# Minibinder mutations against an HPt domain-containing protein

A tryptophan, set beside an aspartate in a loop leading into a helix, marks this site on an HPt domain-containing protein from Gammaproteobacteria.

Target: MSDSTIVGDDEVPKWDIALEGLAKEAHRMKGGALNIDDFHRLALDNKIRFDDIMVTMFELCIHGEWQYIKDSTPVKITRETLDQLYVNARLQEKDLRGFTGEWRPVLRDSVATA

Starting 74-residue minibinder: SLPPEEIRRLAEVLKELAEEYGFREAVRILRRAGYSEEDVARAILEADLSEVQKAVALSFAYKAYRYEEEEEAQ

Structure prediction before any mutation:
Amino acid sequence: MSDSTIVGDDEVPKWDIALEGLAKEAHRMKGGALNIDDFHRLALDNKIRFDDIMVTMFELCIHGEWQYIKDSTPVKITRETLDQLYVNARLQEKDLRGFTGEWRPVLRDSVATA
Amino acid sequence: SLPPEEIRRLAEVLKELAEEYGFREAVRILRRAGYSEEDVARAILEADLSEVQKAVALSFAYKAYRYEEEEEAQ
């Protein structure tokens, strides 16, 4: 129950839009899906902590804006997934060992208007 | 709202927190310490950060003050 659900939720995304923009640009520049090494590169290049980037990537997947694909199969990322990885305000690389797949944006263009 | 010299000091604190904990946790720490959304936004804009870093920090601040404060209050 929240007063924020009345109107304002549509105007403020529940993920970091600046990091979303960085990820979209990295995806465009690479010409394909991004992996963990690409996100480490983003962190180094922009002097932004890796865990800030990964929290945002998981949030994007939770909200359906991006998807995580492993072995050519979309793998669902949920809020529970993120909560289990994010301990004491930290997301450690050792906890990402099993995330050997790739992230890509979900393509949602004019199809919805037909 | 805070006077300009206090904003400059807050900007230095924010940069230090962001280096230690990241921008997400840095803005959450400042929120818990009682700083207003306006003052945190002013501090971010004053901070010695790149334009990308400022955009990232502002986006995390909007989320923290609009959504995460409500969640924690429960």

Binder helix 4 runs past that pair, the target's Trp15 and Asp16, setting its Val56 and Phe60 against target Leu19. The backbones of binder helices 1 and 2 hydrogen-bond to target Arg49 and Asp52, respectively. All structures here are predicted, and the binding outcomes are computed from them, not measured. Each candidate is made from, and compared with, the best design so far, called the template.

1. Q53E and Y67R alter helix 4, where Gln53 hydrogen-bonds to the target's Lys47 backbone. Tyr67 bonds to the backbone of target Asp9 and Val12 and rests against Val12 and Lys14. The change seems to hurt predicted binding badly. No reliable bound arrangement emerges, and neither mutation can be blamed alone.

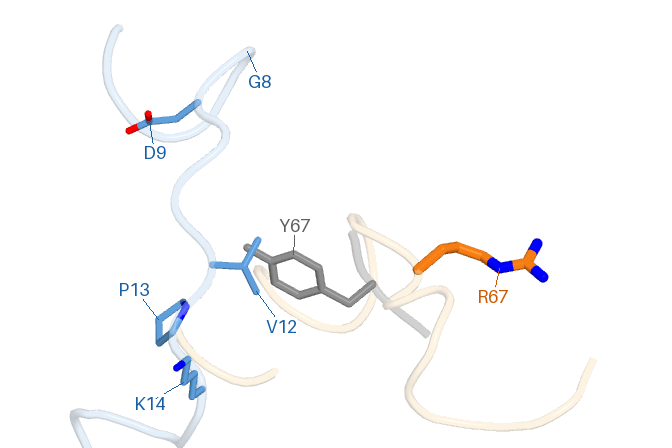
Y67R near target Asp9, Val12 and Lys14, with the old side chain gray, the new one orange and target residues blue. Each close-up shows one of several predicted models, with close polar atoms joined by dashes; the text follows the consensus of the predictions, so the two can differ.

2. Y21W replaces a helix 1 tyrosine that grazes target Arg49, while Y67L removes the tyrosine bonded to the target loop. The binder is predicted to grip more tightly, and this becomes the template. Trp21 lies against target Arg90, which gains a salt bridge to binder Glu20, and Leu67 still covers target Val12 and Lys14. The larger indole may help position the arginine.

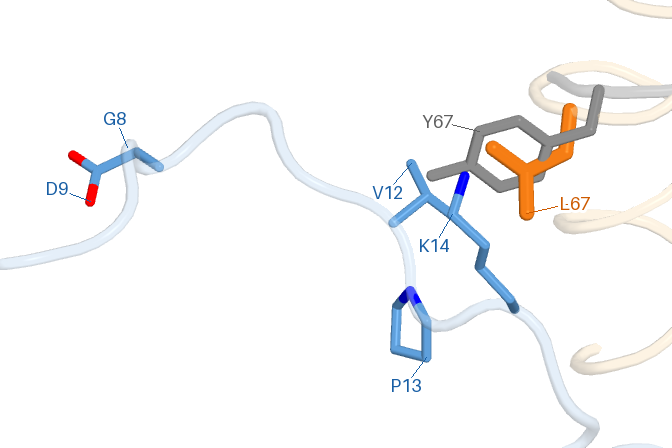
Y67L beside target Asp9, Val12 and Lys14.

3. W21Y alone takes the indole off target Arg90. It greatly weakens predicted binding. Tyr21 merely brushes target Arg49, and the binder loses both the Glu20 salt bridge and the Arg24 backbone bond to target Asp52. Tryptophan therefore matters in this template, probably through its broader packing face.

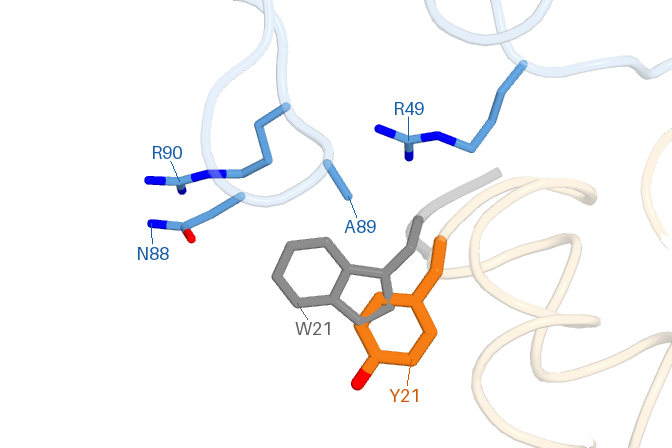
W21Y among target Arg49, Ala89 and Arg90.

4. R24M and S59V come together. Arg24, in helix 2, touches target Val55 and hydrogen-bonds to Asp52 and Tyr86; Ser59, in helix 4, sits against target Asp16. The pair looks very damaging in the prediction. The binder finds no convincing placement, perhaps because these polar surroundings suit neither hydrophobic replacement.

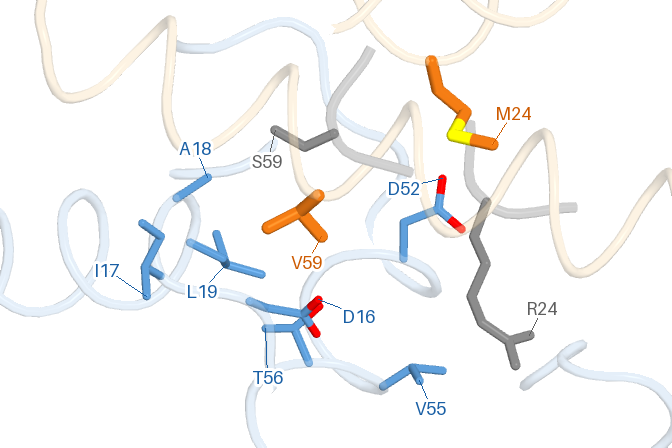
S59V and R24M with target Asp16, Asp52 and Val55.

5. W21Y removes the ring lying on target Arg90, and R66V replaces a helix 4 arginine that skims target Val12. The expected grip is far looser. Val66 makes no lasting contact, the binder's Glu20 salt bridge goes, and its Arg24 loses bonds to target Asp52 and Tyr86. Losing tryptophan could alone explain the decline.

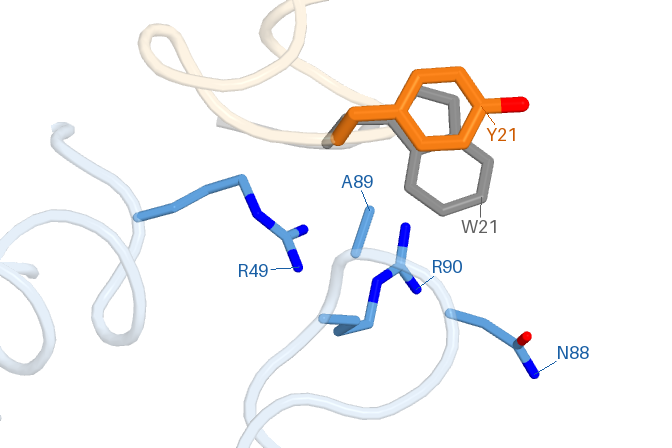
W21Y facing target Arg49, Asn88 and Arg90.

6. V52I and K63L both fall in helix 4. Val52 meets target Leu22 and Asn46, while Lys63 lies along target Lys14 and Trp15 and pairs with Glu59. They strengthen predicted binding and are carried forward. Ile52 keeps the same partners, and Leu63 settles against target Trp15 and Asp16, though binder Leu67 leaves target Val12. Nonpolar packing may outweigh the lost salt bridge, but the credit cannot be divided.

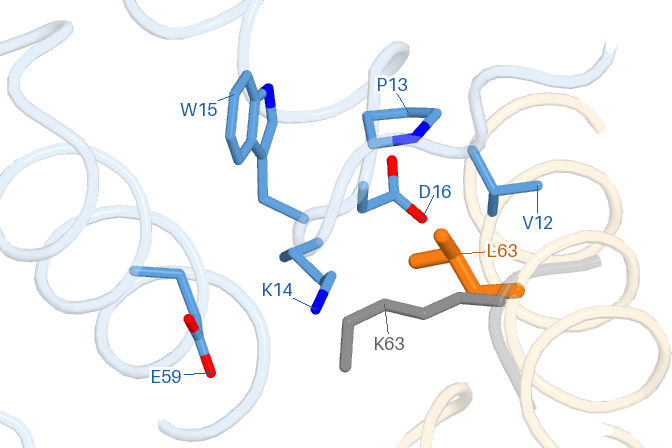
K63L beside target Lys14, Trp15, Asp16 and Glu59.

7. A55S and L67I change helix 4 residues that graze target Ala18 and lean on target Lys14, respectively. Modelled binding seems to suffer greatly. Ser55 still hardly reaches Ala18, and Ile67 has no stable partner. Both replacements favor helices less than their predecessors, which may matter more than the small contact change.

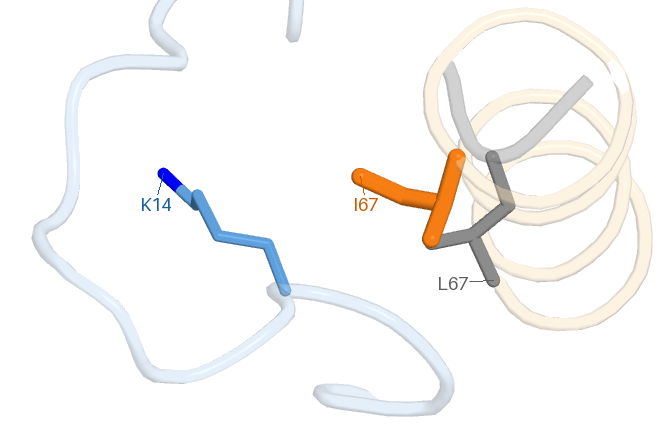
L67I near target Lys14.

8. Q53R replaces the glutamine bonded to the target's Lys47 backbone, and L67F the leucine against target Lys14. The binder is predicted to hold much more loosely. No dependable complex remains to inspect, though this candidate shares the loss of Gln53 with the first.

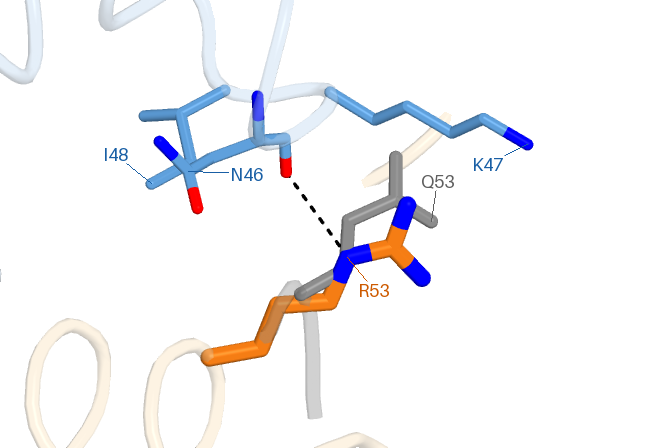
Q53R with target Asn46, Lys47 and Ile48.

9. W21Y and I52V restore two starting residues, where Trp21 now covers target Ala89 and Arg90 and Ile52 meets target Leu22 and Asn46. They leave predicted binding about unchanged, and the template stays. Val52 keeps those partners, while Tyr21 makes only glancing contact. Binder Glu20 loses a backbone bond to target Arg90, but binder Ser59 gains a hydrogen bond to target Asp16. That may compensate, though why tyrosine is tolerated here remains unclear.

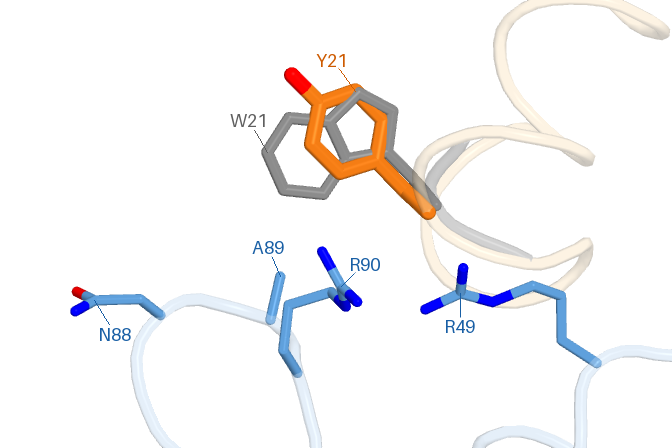
W21Y near target Arg49, Ala89 and Arg90.

10. L67R alone replaces the leucine resting on target Lys14. The change seems to help predicted binding and enters the template. Arg67 only brushes target Lys14 and Glu59, while binder Val56 gains packing against target Ala18 and binder Ser59 bonds to target Asp16. Attraction to Glu59 or better seating of the helix might be responsible. Q53E now looks the likelier culprit in the first candidate.

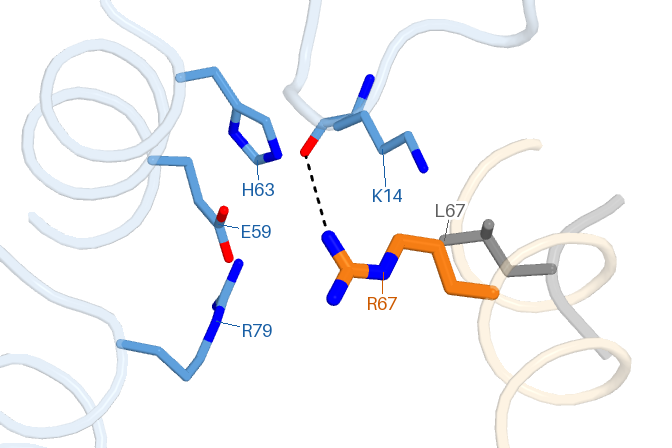
L67R among target Lys14, Glu59, His63 and Arg79.

11. G22R adds a side chain between helices 1 and 2, where glycine lightly touches target Arg49 and Asp52. The computed grip is far looser, with no trustworthy docking. This turn probably needs glycine's small size or backbone freedom.

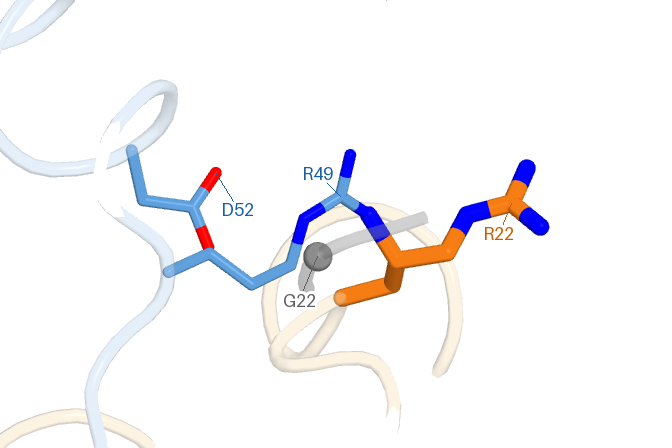
G22R beside target Arg49 and Asp52.

12. F23Y changes a helix 2 residue whose backbone bonds to target Asp52, and I52M the side chain against target Leu22 and Asn46. They sharply weaken predicted binding. Tyr23 keeps its bond, but Met52 loses Asn46 and binder Arg66 leaves target Val12. Flexible methionine may fit less snugly, or the added hydroxyl may be poorly accommodated.

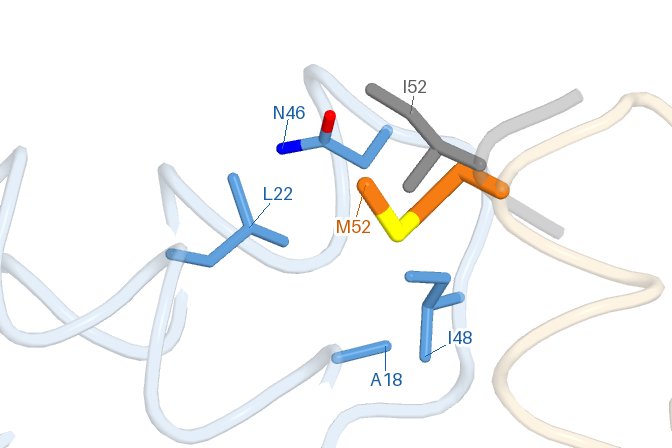
I52M with target Ala18, Leu22, Asn46 and Ile48.

13. W21Y takes the indole from target Ala89 and Arg90, and L63Q takes leucine from target Lys14, Trp15 and Asp16. The combination appears to hurt modelled binding severely. Gln63 packs only against Trp15, also bonding to its backbone, and Tyr21 scarcely touches the target. Reduced packing at both positions is a plausible cause.

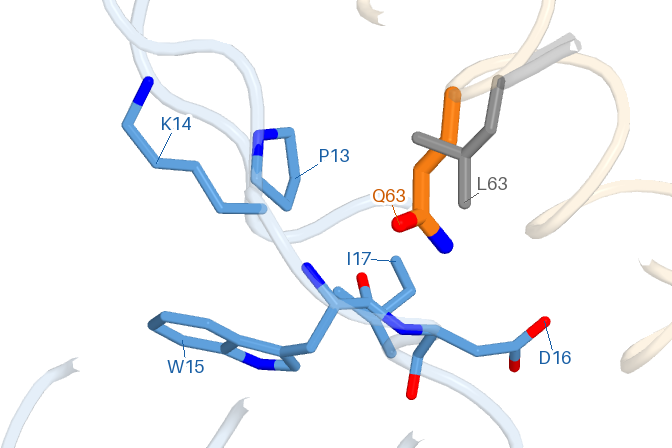
L63Q beside target Lys14, Trp15 and Asp16.

14. R66P and E70R sit late in helix 4, where Arg66 rests on target Val12 and Glu70 grazes target Lys14. The binder is expected to grip about as tightly as the template, which is retained. Neither new residue holds a steady contact, and bonds from binder Glu19 to target Arg49 and binder Arg24 to target Tyr86 disappear. Tolerance of proline suggests this end of the helix contributes little.

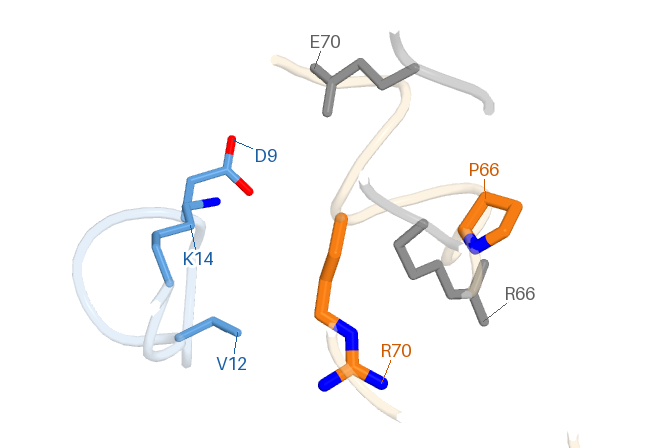
R66P and E70R near target Asp9, Val12 and Lys14.

15. Q53K alone replaces the amide bonded to the target's Lys47 backbone. It weakens predicted binding drastically, leaving no credible complex. Alongside the glutamate and arginine candidates, this suggests that the position needs a neutral hydrogen-bonding group of glutamine's reach.

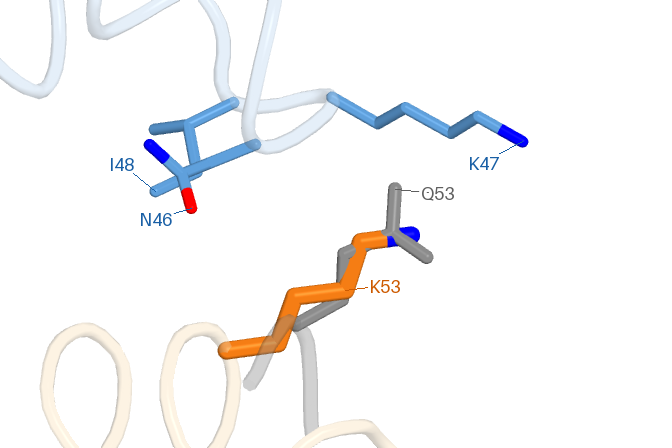
Q53K facing target Asn46, Lys47 and Ile48.

16. V56I and S59T each add a methyl group. Val56 nestles among target Ala18, Leu19 and Ile48, and Ser59 bonds to target Asp16 and the Ile17 backbone. The change seems very costly to predicted binding. No reliable placement results, possibly because one or both positions lack spare room.

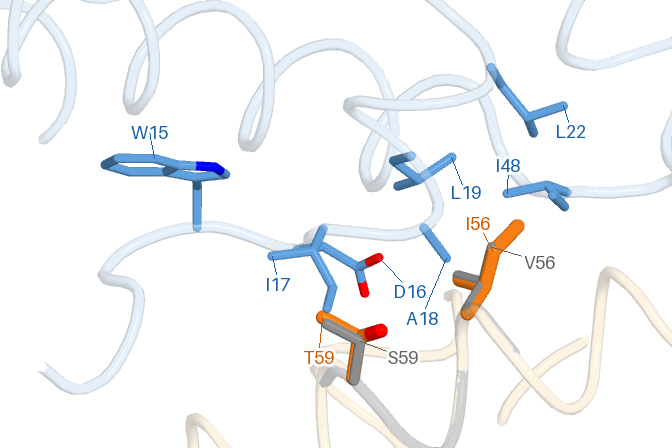
V56I and S59T laid onto the earlier design's pose, with target Asp16, Ile17, Ala18, Leu19 and Ile48.

The best design is candidate 10, carrying Y21W, V52I, K63L and Y67R. It is predicted to bind far better than the start, with a confidently modelled interface.

Final sequence: SLPPEEIRRLAEVLKELAEEWGFREAVRILRRAGYSEEDVARAILEADLSEIQKAVALSFAYLAYRREEEEEAQ

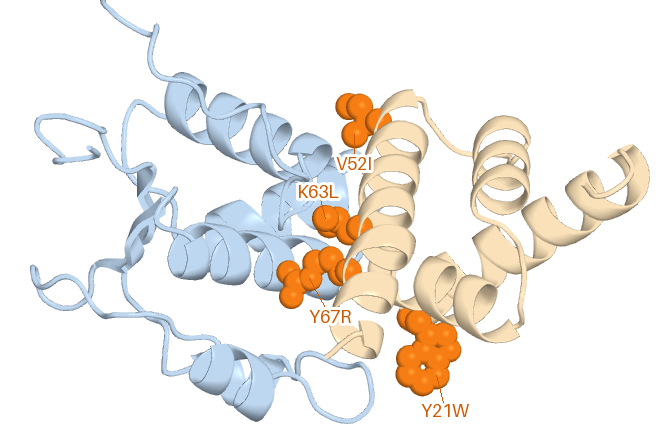
The final complex, with the target pale blue, the binder pale orange and side chains that differ from the start as orange spheres.

Against this target, the predictions favor a closely fitted helix 4. Its Val56 and Phe60 cover the patch around target Leu19, its Gln53 offers an amide to the target's Lys47 backbone, and its small Ser59 bonds to target Asp16. Branched hydrophobic residues suit binder positions 52 and 63, facing target Leu22 and Trp15, although Ile52 and Leu63 arrive together. At 67, arginine outperforms leucine.

Around the binder's first turn, they favor tryptophan at 21 against target Ala89 and Arg90 in most backgrounds, glycine at 22, and a backbone able to bond to target Arg49 and Asp52. They argue against a charge at 53 or bulk at 22. On the weaker evidence of paired mutations, they also discourage enlarging binder Val56 or Ser59, replacing its Phe23, Arg24 or Ala55, or placing methionine at 52 or glutamine at 63.